The binder covered a patch of loops and short stretches of strand on a ricin B lectin domain-containing protein from Paramarasmius palmivorus. Small polar side chains made up much of this surface, interspersed with acidic and nonpolar ones. The structures and binding changes described here were all computed, not measured.

Target sequence: MPLPTQYYKVSNGGLFLALASETPNTPLSLQQDDGSSQMKWHTENQAGGAYYYLFSFYDGSTRKLGATVTTALAPDADVVGGTASKQWVITHAPGAASDIYSIVINGYAVTNNNGLVQLEAFDSTASSVPANQQWSFTKWQ

Starting nanobody (VHH) sequence: EVQLVESGGGLVQAGESLRLSCAASGSTFGILLWGWYRQPPGKQREGVAAINADGTAAYAESVKGRFAISKANAKNTVYLQMNSLRPEDTAVYYCKVSKDLNQYWGQGTQVTVSS

The two are predicted to dock like this:
């Protein structure tokens, strides 16, 4: 089932995806869960789940900040905050728990590179998704 | 086009500190993001830290609390302060900048940490 449009916490390895500044090209970071709006992601289902926008509410601001990549899509490209979101393909990770998804654009997955949030090549033919490309989407409560 | 030159590498003992510098030259207007990467012997290059225009940084988990990235905007230079160095920090360290749709890399500087 596609993710419904909802506010989520998004995590990997026990750390939560966050945006700590509204300045364009702020790198997304992975942080301990502190309940702050920096970790509150509006995940907007589009075209029946064909793709999603990811928007952060930085520090309670009414200004939506989209998860994007401002360089060419390539390995080690940083995922950053910007005025628009990329059109992310978010699908359940095969063999993982029901709340675990990959986040992909044009063959590159959002990846936890030892605490840095970056793109790496995504193997859509693999029977499993690497652990550092598995993201838990938990409803924001 | 941006050219990057790293400096400050060397041989140190575990527990010591080093400060790396990366000076950017050429068409440096519009640099969006600065980063440090490292390539340990026989391993793939890995990200270490990144910093944006307002000084907001992200770090690899293995270096949090020990390394600090900073920049001097007037000098087009980014720094990596490396404290409490460990043998596993041994690597060639590379500076990277993101500008427009492009990423630019330096030549690298060797850091060797002996036990």
């Amino acid at each position: 089932m596609p993710l419904p449009t909802q506010y989520y916490k998004v995590s990997n390895g026990g750390l939560f995806l966050a945006l700590a500044s509204e300045t364009p090209n702020t790198p997304l970071s992975l942080q301990q869960d502190d309940g702050s709006s920096q970790m509150k992601w509006h995940t907007e289902n589009q075209a029946g789940g064909a793709y999603y926008y990811l928007f952060s509410f930085y520090d309670g601001s009414t200004r939506k900040l989209g998860a994007t990549v401002t360089t060419a899509l390539a390995p080690d490209a940083d995922v950053v905050g910007g005025t628009a979101s990329k059109q992310w393909v978010i699908t359940h990770a095969p063999g993982a728990a029901s709340d675990i998804y990959s986040i992909v654009i044009n063959g590159y997955a959002v990846t936890n590179n030892n605490g840095l949030v970056q793109l790496e090549a995504f193997d859509s033919t693999a029977s499993s998704v690497p652990a550092n490309q598995q993201w838990s989407f938990t409803k924001w409560q | 086009e941006v050219q990057l030159v790293e400096s400050g590498g060397g041989l140190v003992q575990a527990g010591e500190s080093l400060r790396l510098s990366c000076a950017a030259s050429g068409s440096t207007f519009g640099i969006l993001l600065w980063g440090w990467y490292r390539q340990p012997p026989g391993k793939q290059r890995e990200g270490v830290a990144a910093i944006n225009a307002d000084g907001t940084a992200a770090y690899a988990e293995s270096v949090k609390g020990r390394f600090a990235i900073s920049k001097a905007n007037a000098k087009n230079t980014v720094y990596l302060q490396m404290n409490s160095l460990r043998p596993e920090d041994t690597a060639v360290y590379y500076c990277k900048v993101s500008k427009d749709l492009n990423q630019y890399w330096g030549q690298g500087t060797q850091v060797t940490v002996s036990s």

Residues are numbered sequentially along each chain, not by an antibody scheme. At the start, the binder's CDR2 lay against target Ser21, Thr23, Thr26 and Pro27, and its CDR3 against Thr71, Ala72, Asp76 and Asp78, with further contacts from CDR1 and the framework. Each design was compared with the parent, meaning the best design up to that point.

Ala58→Gly, in CDR2, was predicted to bind far worse. The alanine's methyl group had rested on target Pro27, and the variant could not be placed on the target with confidence. Glycine probably both removed a useful nonpolar contact and loosened the backbone.

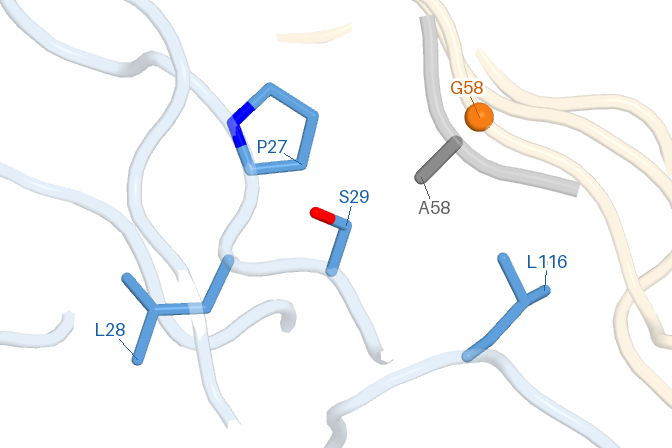
Ala58→Gly laid onto the parent's pose near Pro27, Ser29 and Leu116, with the old side chain gray, the new orange and target residues blue, as in all close-ups. In every panel, a dashed line is a polar contact in that particular model; the discussion ignores those that don't recur across predictions.

The calculation strongly disfavored Asp100→Asn in CDR3 and gave no reliable complex. The aspartate had only grazed target Thr70, so its contacts did not explain why removing the charge mattered so much.

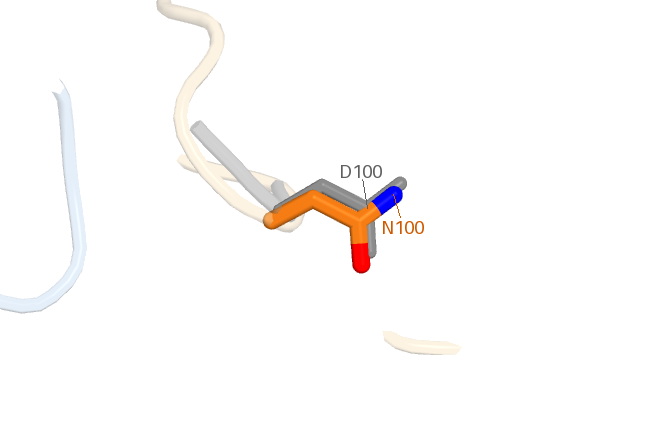
Asp100→Asn laid onto the parent's pose, with no target residue near enough to draw.

Lys96→Tyr, also in CDR3, was predicted to bind much worse. The lysine had formed a salt bridge with target Asp78 and a hydrogen bond to the backbone of Asp76. No dependable binding arrangement emerged for tyrosine, whose neutral, rigid ring could not supply that charge pairing.

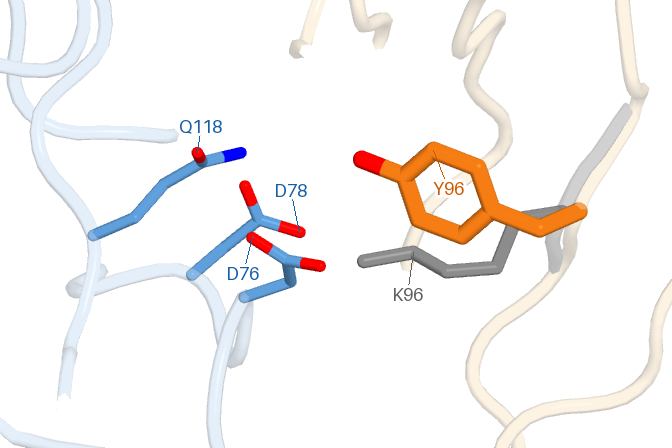
Lys96→Tyr superimposed on the parent's pose beside target Asp76, Asp78 and Gln118.

With Leu101→Arg in CDR3, predicted binding fell sharply. The leucine had lain against target Thr71 while its backbone hydrogen-bonded to that of Ala72. The variant's position was uncertain, but a long, charged side chain was plausibly a poor partner for the threonine's methyl group.

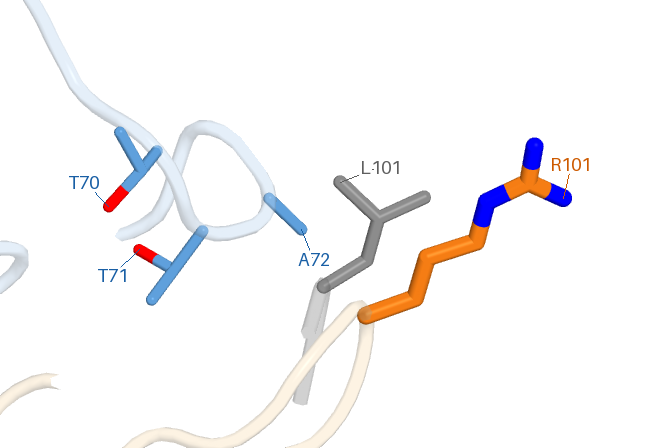
Leu101→Arg laid onto the parent's pose near target Thr70, Thr71 and Ala72.

Asn52→Leu, in CDR2, was heavily disfavored by the calculation. The asparagine had hydrogen-bonded to target Thr26 and nestled against both it and Pro27. Leucine is similar in size but has no polar group to make that bond, which may be why no convincing complex was found.

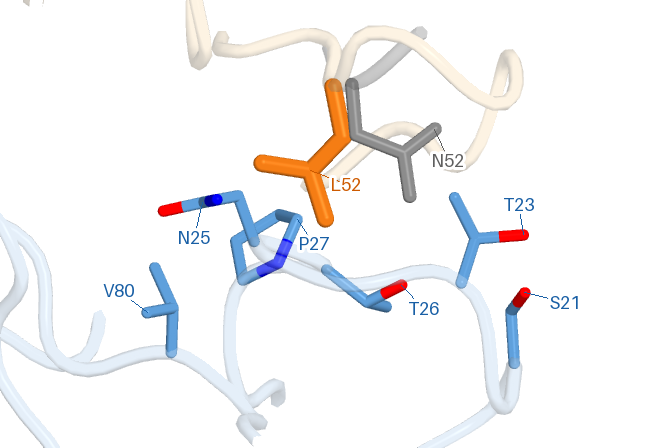
Asn52→Leu placed on the parent's pose near target Thr23, Thr26 and Pro27.

Ala58→Val was predicted to bind better. Where alanine had reached only target Pro27, valine also touched Ser29 and Leu116. Its two methyl groups apparently filled spare room between these residues, burying more nonpolar surface. This design became the parent.

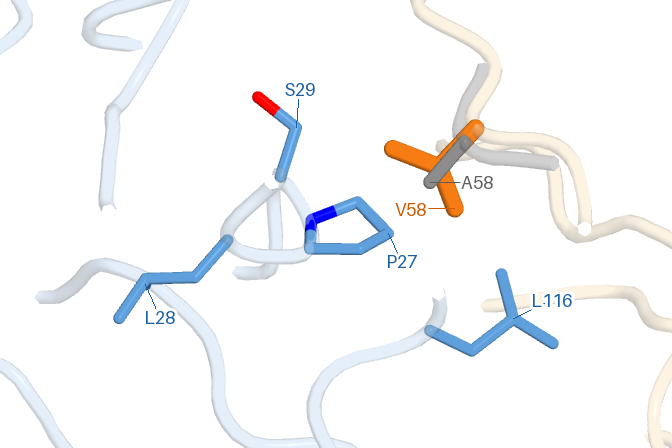
Ala58→Val among target Pro27, Leu28, Ser29 and Leu116.

Asn52→Gln was predicted to bind far worse, and its placement was unreliable. Glutamine retained the amide with which asparagine had bonded to target Thr26, but carried it one carbon farther out. Taken with the leucine result, this suggested that the position needed both a polar group and the right reach.

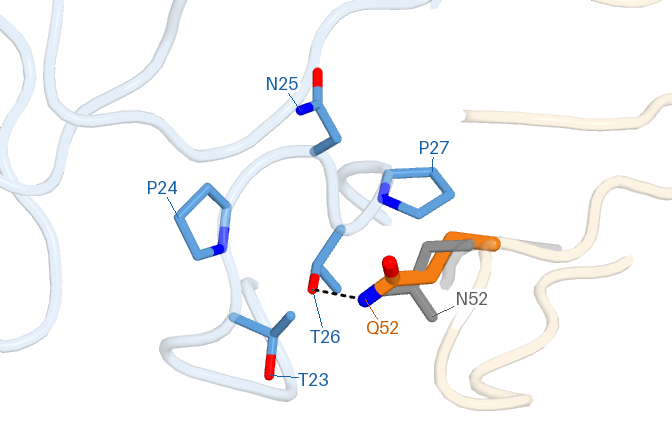
Asn52→Gln beside the target loop from Thr23 to Pro27.

The calculation strongly disfavored Ala50→Asp in CDR2. The alanine had made no consistent contact with the target, and the variant had no well-defined bound position. A carboxylate here would have sat near target Pro27 and Asp78, where burial and charge repulsion could both have been costly.

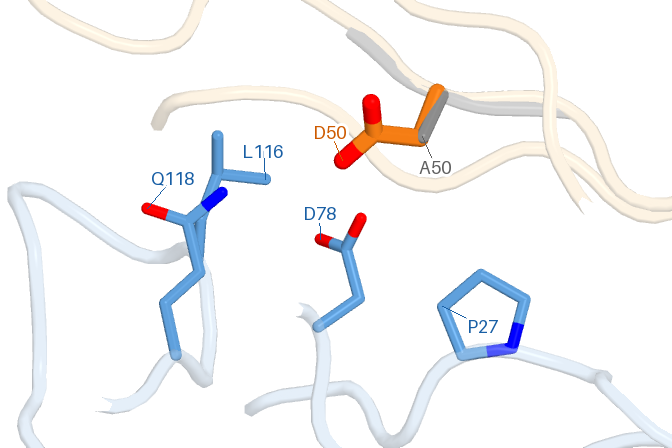
Ala50→Asp laid onto the parent's pose near target Pro27, Asp78, Leu116 and Gln118.

Thr56→Ile, in CDR2, was predicted to bind worse. Both side chains lay against target Ser21 and Thr26, but the neighbors changed: binder Asp54 lost its hydrogen bond to Ser21, and Asn52 its close packing with Thr26. Gains in the framework did not compensate, namely a salt bridge from Arg45 to target Asp76, and packing of Trp105 on Asp76 and Tyr37 on Gln118. The larger, nonpolar side chain may have unsettled this polar cluster.

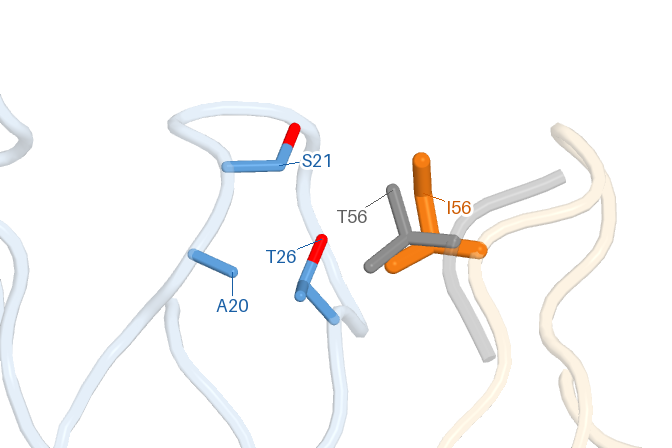
Thr56→Ile next to target Ala20, Ser21 and Thr26.

For Asp100→Leu, the prediction was much worse binding, with no trustworthy complex. The aspartate had merely brushed target Thr70 and Thr71. Since an amide and a hydrocarbon had both fared badly in its place, the carboxylate may have helped to shape CDR3, although the contacts could not establish this.

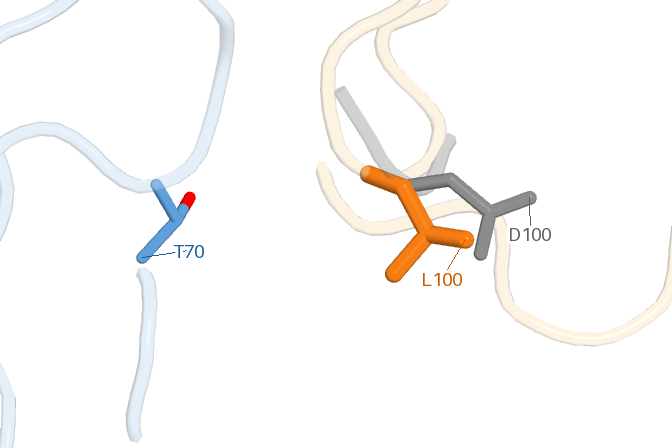
Asp100→Leu superimposed on the parent's pose near target Thr70.

Thr56→Trp was strongly disfavored by the calculation, which left the binder's placement unresolved. Threonine had fitted against target Ser21 and Thr26, where an indole ring was probably too bulky. The penalty exceeded that for isoleucine, consistent with limited space.

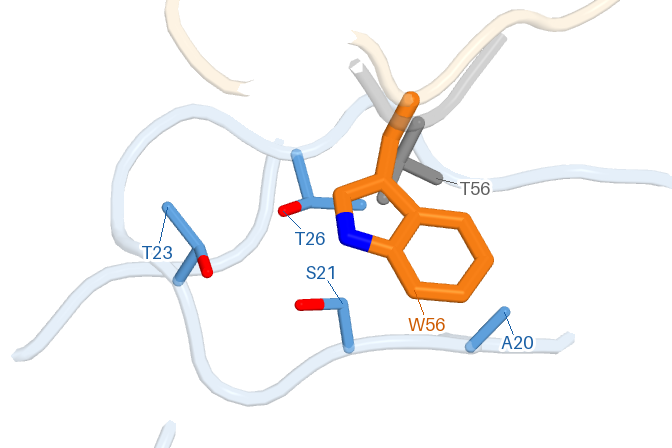
Thr56→Trp near target Ala20, Ser21, Thr23 and Thr26.

Val58→Leu was predicted to bind far worse. Valine had contacted target Pro27, Ser29 and Leu116, whereas leucine yielded no credible complex. Being longer and branching farther from the backbone, leucine probably overfilled the space, so hydrophobicity alone was not enough.

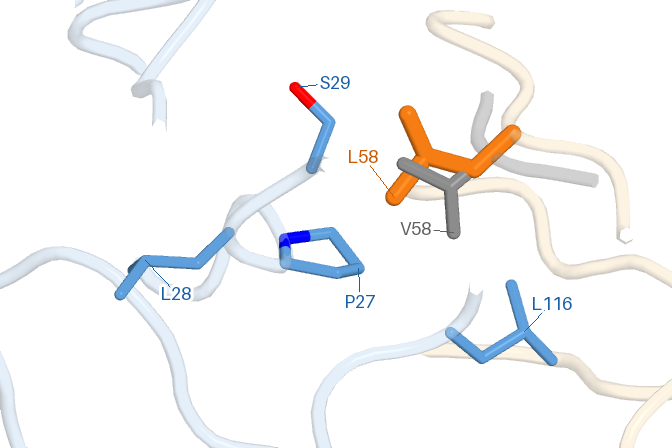
Val58→Leu among target Pro27, Leu28, Ser29 and Leu116.

Leu101→Ile was predicted to bind far better. Isoleucine kept both the packing against target Thr71 and the backbone hydrogen bond with Ala72, so the contacts alone did not account for the gain. Branching next to the backbone may have favored an extended conformation suited to that bond, or improved the fit to the threonine. The mutation joined Val58 in the new parent.

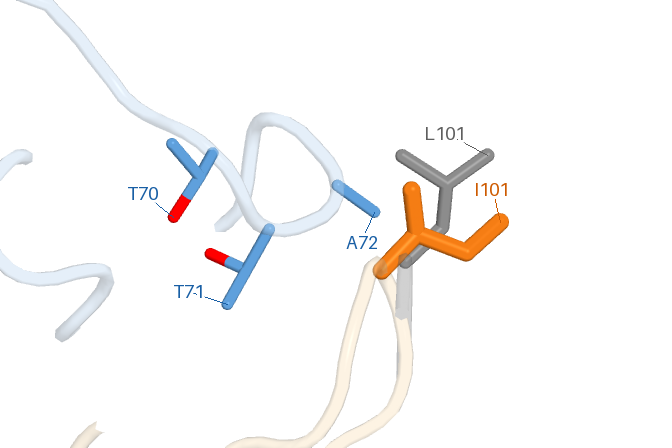
Leu101→Ile beside target Thr70, Thr71 and Ala72.

The calculation disfavored Ile101→Glu. The backbone hydrogen bond with target Ala72 survived, but the packing against Thr71 was lost. As with arginine, a flexible, charged side chain seemed a poor substitute for a compact hydrocarbon.

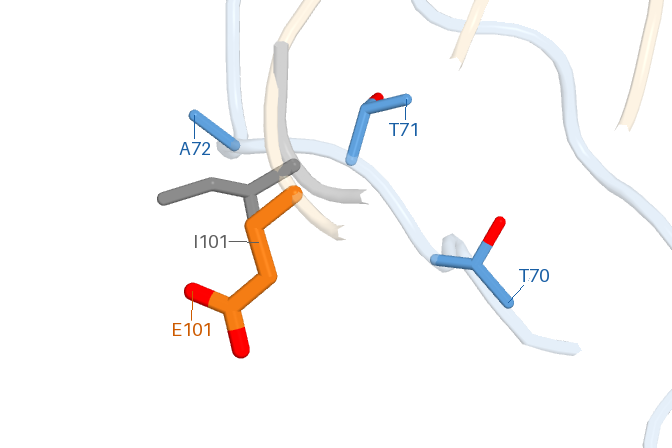
Ile101→Glu beside target Thr70, Thr71 and Ala72.

Val58→Ala, a return to the starting residue, was predicted to bind much worse. Alanine held on to target Pro27 but no longer reached Ser29 or Leu116, and a hydrogen bond gained between binder Lys96 and the backbone of target Asp76 did not make up for it. Valine therefore still mattered with Ile101 present.

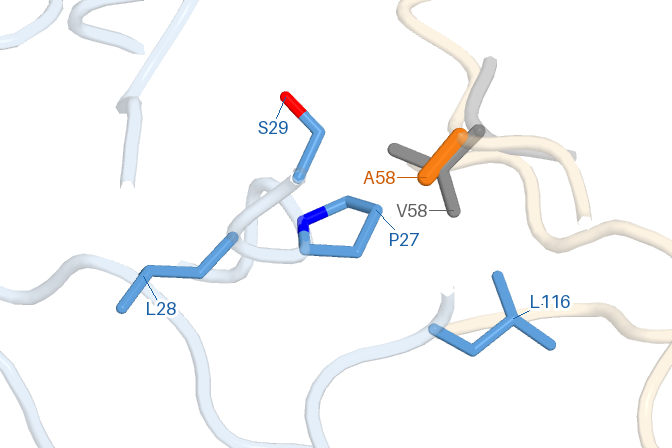
Val58→Ala near target Pro27, Ser29 and Leu116.

Leu33→Trp, in CDR1, was heavily disfavored by the calculation. Tryptophan kept the leucine's contacts with target Pro27 and Asp78 and added Asn25. However, binder Tyr37 lost its hydrogen bonds to Gln118 and the backbone of Asp76, and binder Asp54 no longer packed against Thr23. New contacts appeared from binder Glu46, Thr56 and Lys64 to target Asn114, Ala20 and Gln31, respectively. The large ring had probably shifted the binder, trading well-placed interactions for less useful ones.

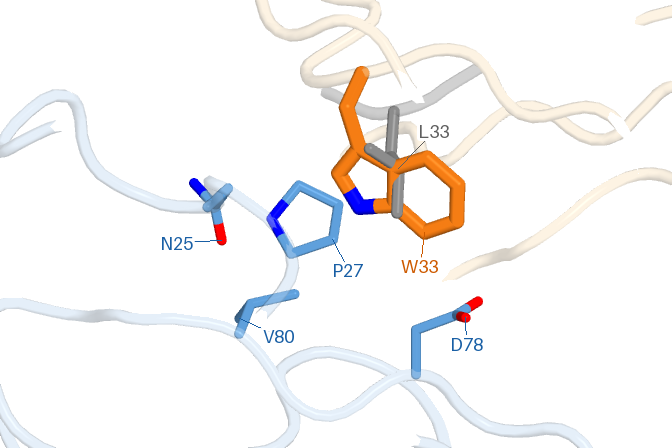
Leu33→Trp against target Asn25, Pro27, Asp78 and Val80.

With Ser98→Asp in CDR3, the binder was predicted to bind far worse and could not be positioned reliably. The serine had made only marginal contact with target Thr71, which did little to explain the result. Repulsion from nearby target Asp78 was one possibility.

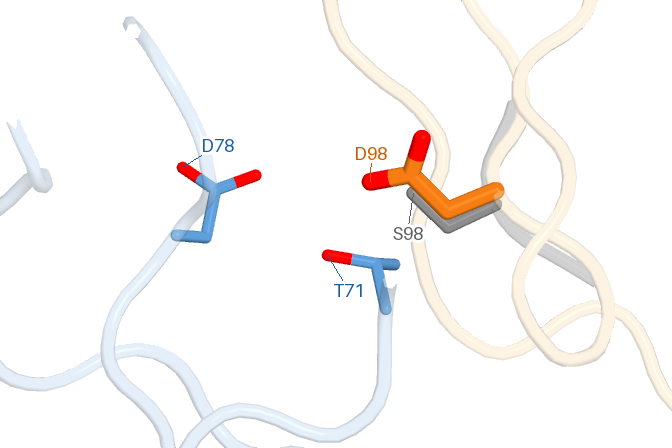
Ser98→Asp laid onto the parent's pose near target Thr71 and Asp78.

Ala50→Leu was favored by the calculation. Alanine had scarcely reached target Pro27, whereas leucine packed against both Pro27 and Asp78. Binder Tyr37 also exchanged its hydrogen bond to the backbone of target Asp76 for one to Asp78. Leucine apparently filled a gap without the charge that aspartate had brought, and the mutation was kept.

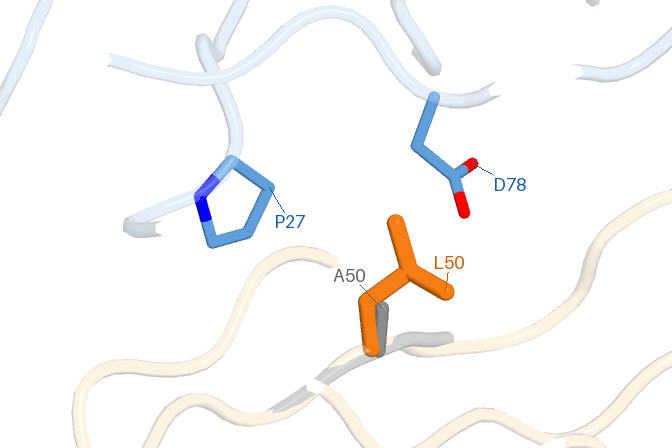
Ala50→Leu beside target Pro27 and Asp78.

The best design overall thus carried Ala50→Leu/Ala58→Val/Leu101→Ile. It was predicted to bind far better than the starting nanobody, with a confidently modelled interface.

Final sequence: EVQLVESGGGLVQAGESLRLSCAASGSTFGILLWGWYRQPPGKQREGVALINADGTAVYAESVKGRFAISKANAKNTVYLQMNSLRPEDTAVYYCKVSKDINQYWGQGTQVTVSS

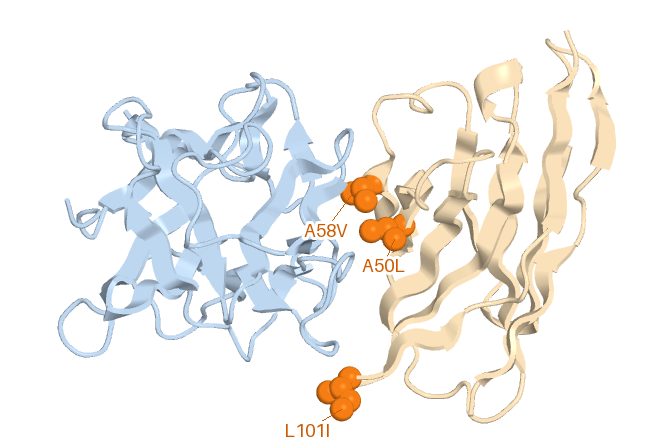
The final complex, with the target pale blue, the binder pale orange and the side chains that differ from the start as orange spheres.

Against this target, the predictions favored nonpolar side chains of closely matched size. Around target Pro27, these were leucine at binder positions 33 and 50 and valine at 58, which also reached Ser29 and Leu116. At 101 they favored isoleucine, resting on target Thr71 beside the backbone hydrogen bond with Ala72.

They also favored keeping the binder's short polar residues Asn52 and Thr56 against the target loop from Ser21 to Thr26, and Lys96 paired with target Asp78. Ser98 and Asp100 were best left alone despite their slight contact. Binder Leu32, Tyr37, Asp54, Gln103 and residues 60 to 62 contributed contacts too, but were never varied. The changes to avoid, by these predictions, were bulky rings at 33, 56 and 96, new acidic groups near target Asp78, charge at 101, and anything smaller or larger than valine at 58.